# Designing a minibinder for a DUF2299 domain-containing protein

How can a small helical protein cover a surface where greasy and charged side chains lie side by side? That is the problem posed by this site on a DUF2299 domain-containing protein from unclassified Theionarchaea. Its strands and bordering loops mix aromatic and aliphatic groups with acids and bases, so a binder has to bury hydrocarbon without leaving charges cut off from water or a partner.

Target sequence: MSSQLEKKVEELCLGEGITLRKVHNAMANFQLNLQFPTPQSNINVFQPKGKDDMIVIGAVIEIAQPHRQSLRALDTKRREEFIWNLRIALAKGSVEFELRHPDNVLEFVRVHKFLYEDGFSKNAFMNALFDVNRSKLLVIWSIQKEFGISPSRAPEEGASMYR

Starting binder sequence: MSLEEILARLEEHLVEAKAEYDRSGSTDRSPAFALEAVREVRELVAIDASDRELRLGRKRFERIMDHILFRFVLDGGNEELAEVYLEFLEQ

All structures and binding effects described here are computed estimates, which experiments would have to confirm.

At the start, the binder's third helix lies across the target's strands, its fourth helix meets the target loops carrying Met27 and Lys49, and the loop after its first helix runs beside target residues Glu98 to His101. Each step edits the best design so far and is compared with it. Edited residues always belong to the binder.

Step 1. What does leucine in place of Thr27 do in the loop after helix 1? Prediction: The design ranks lower, and threonine stays. Thr27 rests against target Arg87 and His101, and its backbone hydrogen-bonds to that of target Leu99. With leucine, no reliable bound arrangement emerges, so it is only an inference that a larger, wholly nonpolar side chain suits this polar spot poorly.

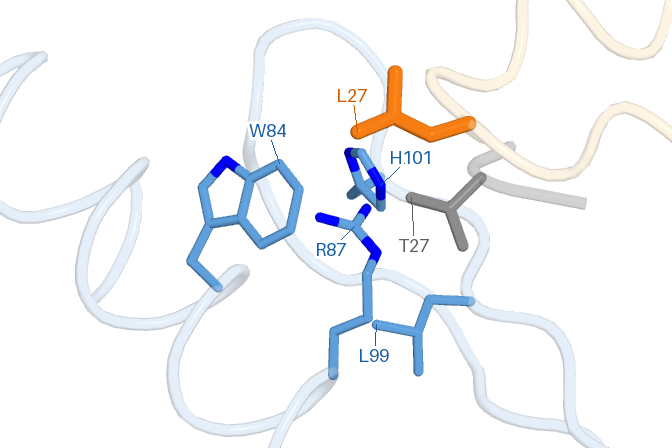
Leucine (orange) in place of Thr27 (gray), with target Trp84, Arg87, Leu99 and His101 in blue. In every panel, a dashed line is a polar contact in that particular model; some don't hold up in repeat predictions, and the text doesn't count them.

Step 2. What about arginine in place of Ser26 in that loop, with leucine in place of Val73 in helix 3? Prediction: The pair is expected to hurt and is dropped. Ser26 hydrogen-bonds to target Glu98, while Val73 sits against target Met27 and Phe46. Both replacements add bulk, but the variant cannot be placed with confidence, and either could be responsible.

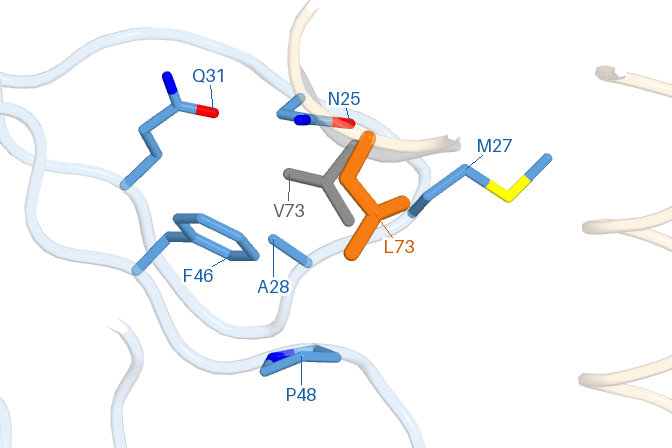
Leucine in place of Val73, near target Asn25, Met27, Phe46 and Pro48.

Step 3. How does glutamate in place of Asp75 fare in helix 3? Prediction: Predicted binding is improved, and the edit is carried forward. Glutamate keeps the salt bridge to target Arg100 and touches target Phe108. Its extra methylene may position the charge more comfortably, outweighing its nearness to the acidic target Glu98 and the loss of a hydrogen bond from binder Gly25 to target His101.

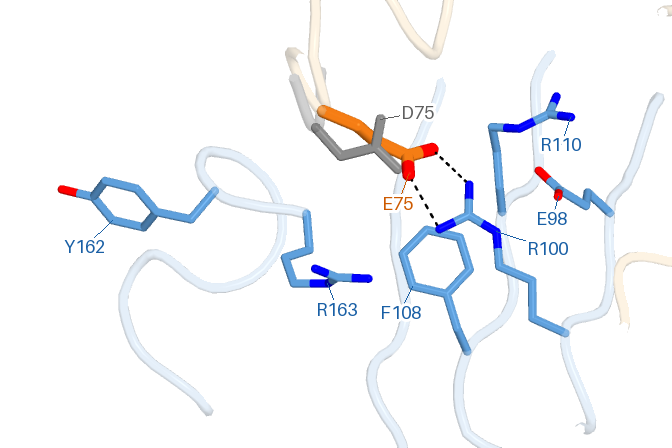
Glutamate in place of Asp75, near target Glu98, Arg100, Phe108 and Arg110.

Step 4. What follows from tyrosine in place of Thr27 and tryptophan in place of Asp66? Prediction: The design ranks far lower, and neither edit is kept. Thr27 hydrogen-bonds to the backbone of target Leu99, and Asp66, in helix 3, forms a salt bridge with target Lys51. Tryptophan removes that negative charge and either ring might crowd the interface, though there is no dependable model of the complex to check.

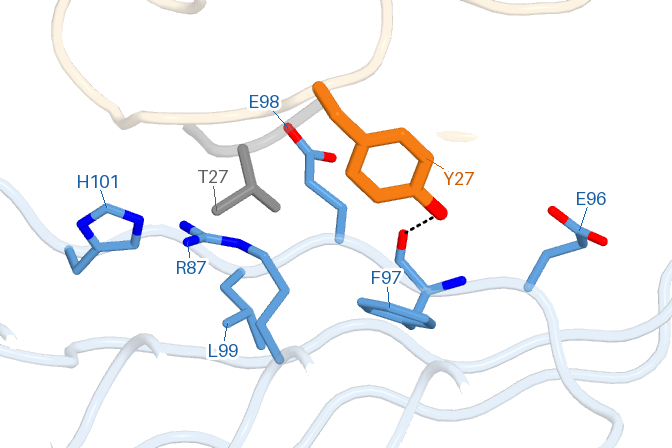
Tyrosine in place of Thr27, near target Arg87, Glu98, Leu99 and His101.

Step 5. What does lysine in place of Tyr85 do in helix 4? Prediction: It is expected to reduce affinity sharply, so tyrosine stays. Tyr85 only grazes target Lys51, and the variant has no trustworthy placement, so contacts do not explain the loss. The ring may support the binder's own fold, or the new positive charge may repel that target lysine.

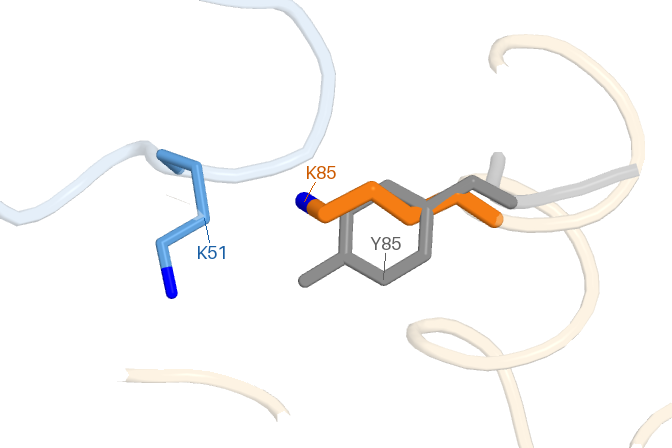
Lysine in place of Tyr85, with target Lys51.

Step 6. How do aspartate in place of Glu75 and valine in place of Leu86 compare? Prediction: Predicted binding is reduced, and both edits are set aside. Asp75 forms salt bridges with target Arg100 and Arg110, but the shorter Val86, in helix 4, no longer reaches target Met27. Binder Thr27 also loses some contact with target Leu99. The result agrees with step 3, although valine's share cannot be separated.

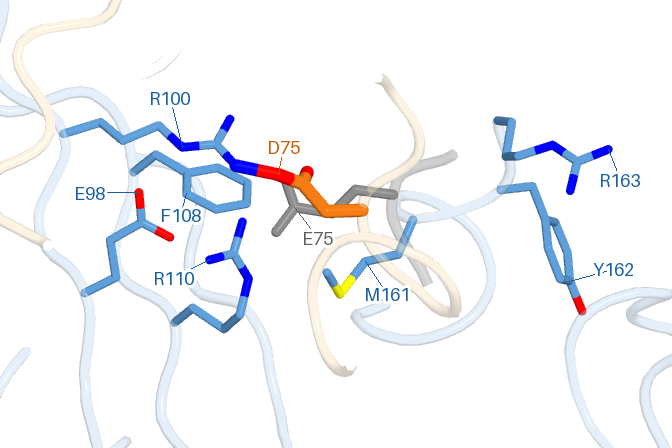
Aspartate in place of Glu75, near target Glu98, Arg100, Phe108 and Arg110.

Step 7. What happens with methionine in place of Ser26? Prediction: The edit is predicted to destabilize the complex greatly and is dropped. Serine lies against target Glu98 and hydrogen-bonds to it. Methionine is longer and has no hydroxyl to offer a carboxylate. That is a plausible cause, though how this variant would sit on the target is uncertain.

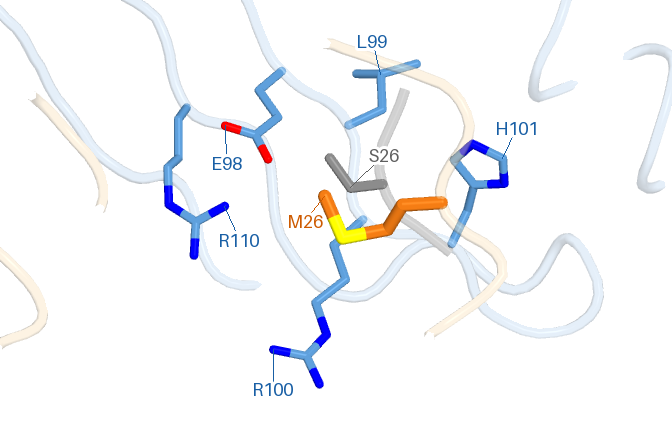
Methionine in place of Ser26, near target Glu98, Arg100 and His101.

Step 8. What about phenylalanine in place of Tyr21 in helix 1, with glutamate in place of Asp28 in the following loop? Prediction: Predicted binding is essentially unchanged, and the best design so far stands. Either ring only brushes target Glu98, and either acid forms a salt bridge with target Arg110. These conservative edits seem to preserve the relevant chemistry.

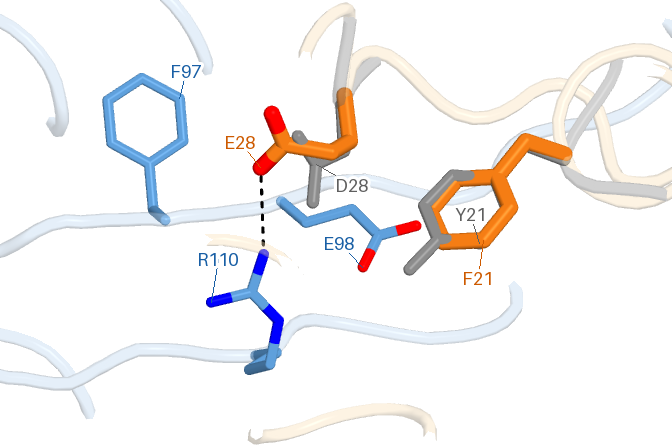
Glutamate in place of Asp28 and phenylalanine in place of Tyr21, with target Phe97, Glu98 and Arg110.

Step 9. What does valine in place of Phe70 do in helix 3? Prediction: It is expected to enhance affinity greatly and is carried forward. Phenylalanine lies against the target's strands at Phe46, Val56, Gly58, Val60, Arg110 and His112. Valine keeps target Phe46, Val56 and His112 and adds Phe114, while binder Arg71 now reaches target Arg110 and binder Glu75 reaches target Val60. The smaller hydrophobic group probably lets the whole helix settle more snugly.

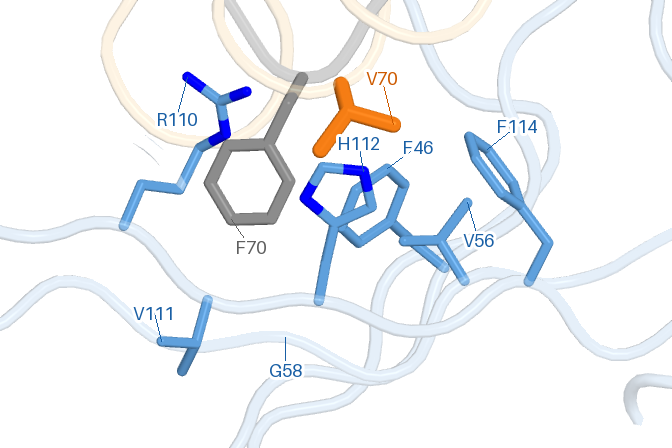
Valine in place of Phe70, near target Phe46, Val56, His112 and Phe114.

Step 10. How does arginine in place of Phe72 fare in the same helix? Prediction: The design ranks about level, so phenylalanine stays. Both side chains touch target Met27, and binder Glu75 gains a salt bridge to target Arg110. Arginine's hydrocarbon stem may stand in for the ring, suggesting that this contact need not be aromatic.

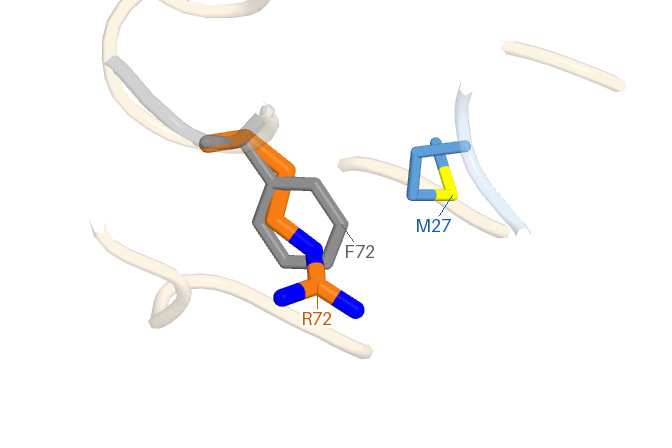
Arginine in place of Phe72, with target Met27.

Step 11. What follows from isoleucine in place of Arg71 and tyrosine in place of Phe72? Prediction: Predicted binding is greatly reduced, and the pair is dropped. Isoleucine cannot keep arginine's salt bridge to target Glu98, and tyrosine loses steady contact with target Met27. The backbone hydrogen bond between binder Thr27 and target Leu99 also disappears. The lost charge pair is a likely contributor, but neither edit is tested alone.

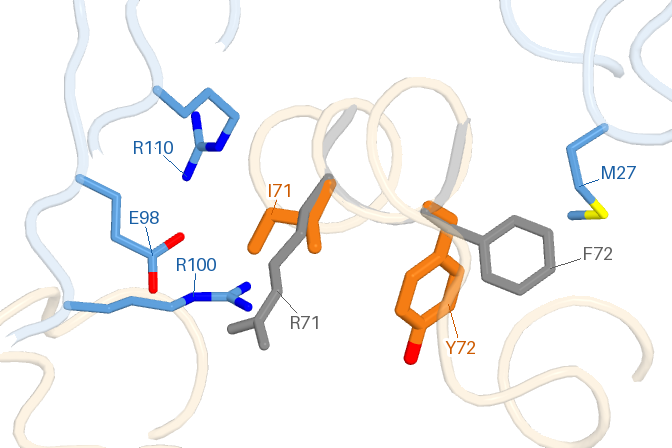
Isoleucine in place of Arg71 and tyrosine in place of Phe72, with target Met27, Glu98, Arg100 and Arg110.

Step 12. What about methionine in place of Ser26 together with threonine in place of Val73? Prediction: The combination is expected to hurt badly and is not kept. Methionine gives up the hydrogen bond to target Glu98, and the more polar threonine loses target Met27. The binder loop also loses backbone hydrogen bonds to target Leu99 and His101. Given step 7, methionine may be enough to unseat this loop.

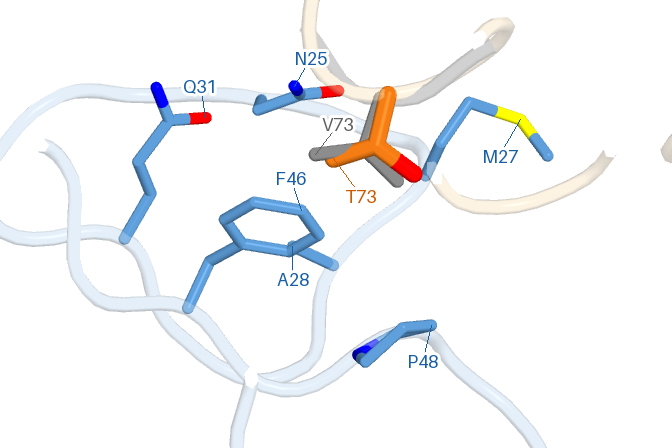
Threonine in place of Val73, near target Asn25, Met27 and Phe46.

Step 13. What does serine in place of Gly25 do in that loop? Prediction: Predicted binding is about the same, and glycine stays. A backbone hydrogen bond to target His101 gives way to simple contact with that residue, while binder Thr27 stops touching it. The position appears to tolerate a small side chain, and this particular bond seems dispensable.

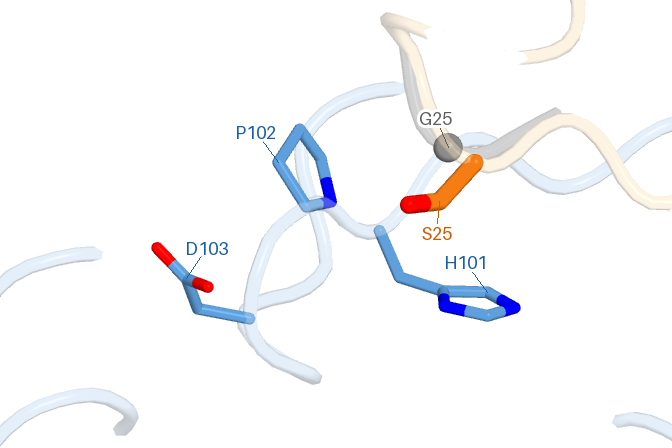
Serine in place of Gly25, with target His101, Pro102 and Asp103.

Step 14. How do glutamate in place of Ser24 in helix 1 and valine in place of Ala82 in helix 4 fare? Prediction: The design ranks higher, and both edits are carried forward. Glu24 keeps the backbone hydrogen bond to target His101 and lies against target Arg100, despite the like charge of target Glu98 nearby. Val82 offers target Met27 more hydrocarbon than alanine does, although binder Leu86 loses that contact. Binder Val73 also gains target Ala28 and Pro48. Better packing may explain the gain, which belongs to the pair.

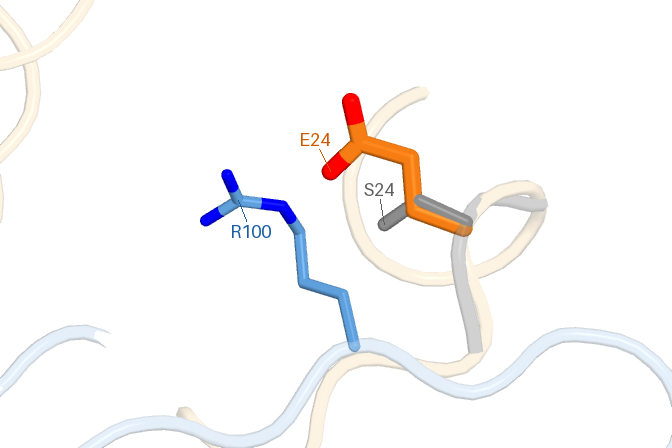
Glutamate in place of Ser24, with target Arg100.

Step 15. What happens with isoleucine in place of Val73 and tryptophan in place of Gly76? Prediction: The pair is predicted to destabilize the complex and is dropped. Tryptophan, in the loop after helix 3, reaches target Val23, Asn25 and Gln31. However, Ile73 loses target Ala28, binder Leu69 loses target Pro48, and binder Phe72 loses target Met27. The added bulk may buy new contacts at the expense of the helix's fit.

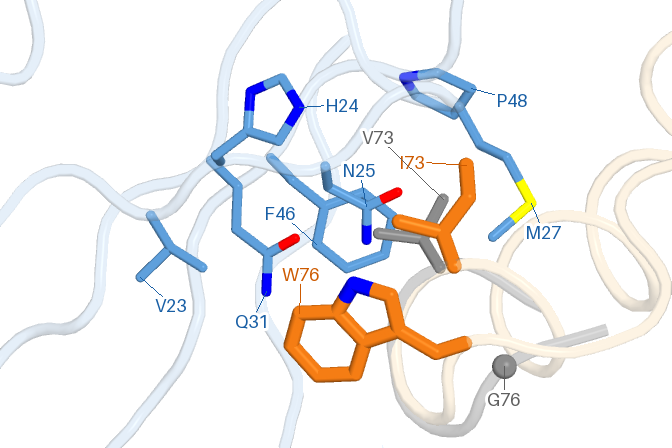
Isoleucine in place of Val73 and tryptophan in place of Gly76, near target Val23, Asn25, Met27, Gln31 and Phe46.

Step 16. What about asparagine in place of Gly77, also in the loop after helix 3? Prediction: It is expected to reduce affinity, so glycine stays. Neither residue makes much contact with the target. Elsewhere, binder His67 gains a hydrogen bond to target His112, but binder Val73 and Leu74 lose target Ala28 and Gly58, respectively. Glycine's flexibility may help the turn position the helix.

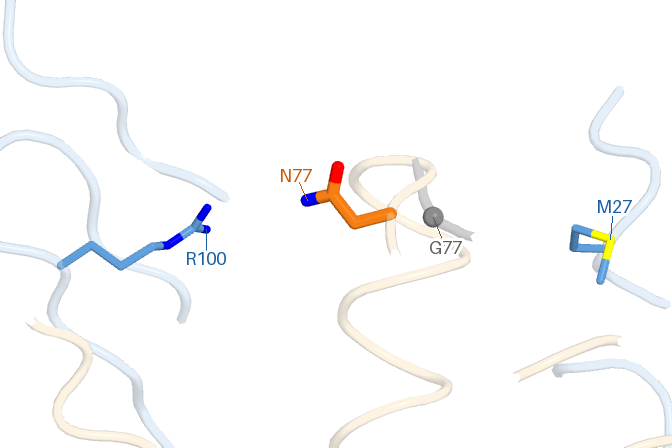
Asparagine in place of Gly77, with target Met27 and Arg100.

Step 17. What does aspartate in place of Thr27 do? Prediction: Predicted binding is roughly unchanged, and threonine stays. Aspartate preserves the hydrogen bonds to target Leu99 and forms a salt bridge with target Arg87, while binder Glu24 loses its backbone bond to target His101. These changes may offset each other. Set beside leucine and tyrosine, aspartate suggests a preference for small polar side chains here.

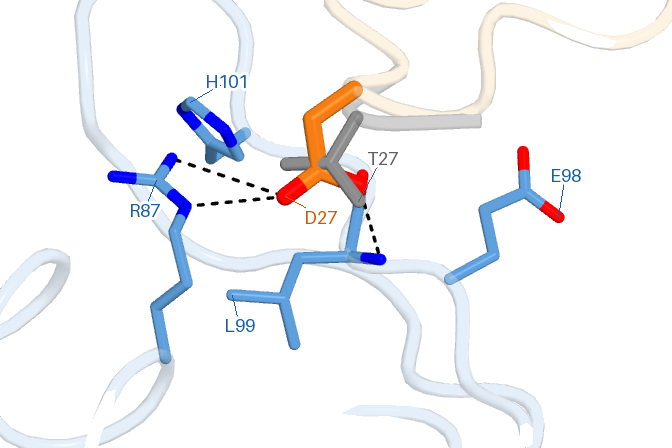
Aspartate in place of Thr27, with target Arg87, Glu98, Leu99 and His101.

Step 18. How does lysine in place of Leu74 fare in helix 3? Prediction: The design ranks far lower, and leucine stays. Leucine nestles among target Asn44, Phe46, Gly58, Val60 and Arg110, of which lysine retains only Phe46. A positive charge is probably costly in this largely nonpolar patch beside an arginine, and a new salt bridge from binder Glu24 to target Arg100 does not compensate.

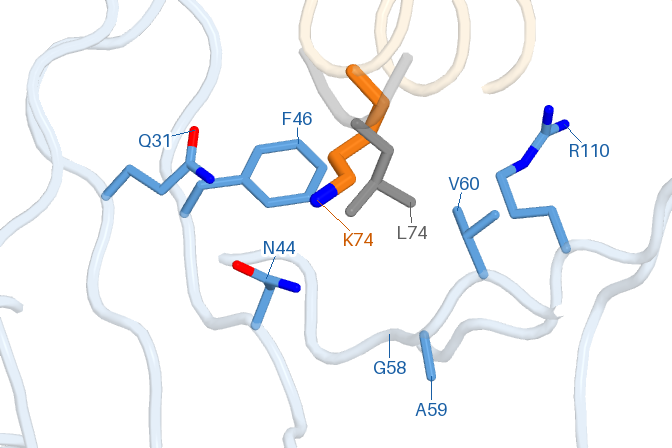
Lysine in place of Leu74, near target Asn44, Phe46, Gly58, Val60 and Arg110.

The best design overall is that of step 14, which ranks far higher than the start and has a confidently predicted interface. It carries glutamate in place of Ser24, valine in place of Phe70, glutamate in place of Asp75 and valine in place of Ala82.

Final binder sequence: MSLEEILARLEEHLVEAKAEYDREGSTDRSPAFALEAVREVRELVAIDASDRELRLGRKRFERIMDHILVRFVLEGGNEELVEVYLEFLEQ

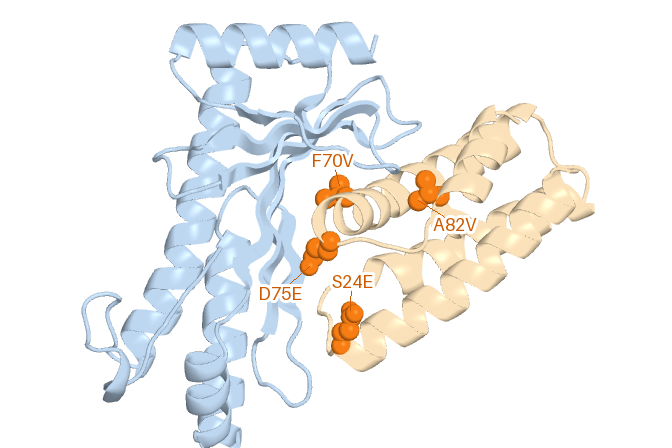
The whole final complex, with the target in pale blue, the binder in pale orange and side chains that differ from the start as orange spheres.

What, then, does this target want from a binder? The predictions favor a compact aliphatic face on helix 3, with binder Val70, Val73 and Leu74 gathered around target Phe46. Valine does much better than phenylalanine at position 70, and leucine much better than lysine at 74, whereas the case for Val73 rests only on paired edits. Beside this face, the favored design pairs opposite charges: binder Asp28 with target Arg110, binder Asp66 with target Lys51, binder Arg71 with target Glu98, and binder Glu75 with target Arg100.

In the binder's first loop, the predictions favor small polar residues, serine at 26 and threonine or aspartate at 27, with the backbone paired to target Leu99. Binder Glu24 and Val82 are favored together, and positions 25 and 72 allow some variety. The edits to avoid are those that put bulk at 26 or 27 or a positive charge at 74. Binder Gly77 and Tyr85 are also best retained, since the replacements tried are expected to hurt even though both residues scarcely meet the target.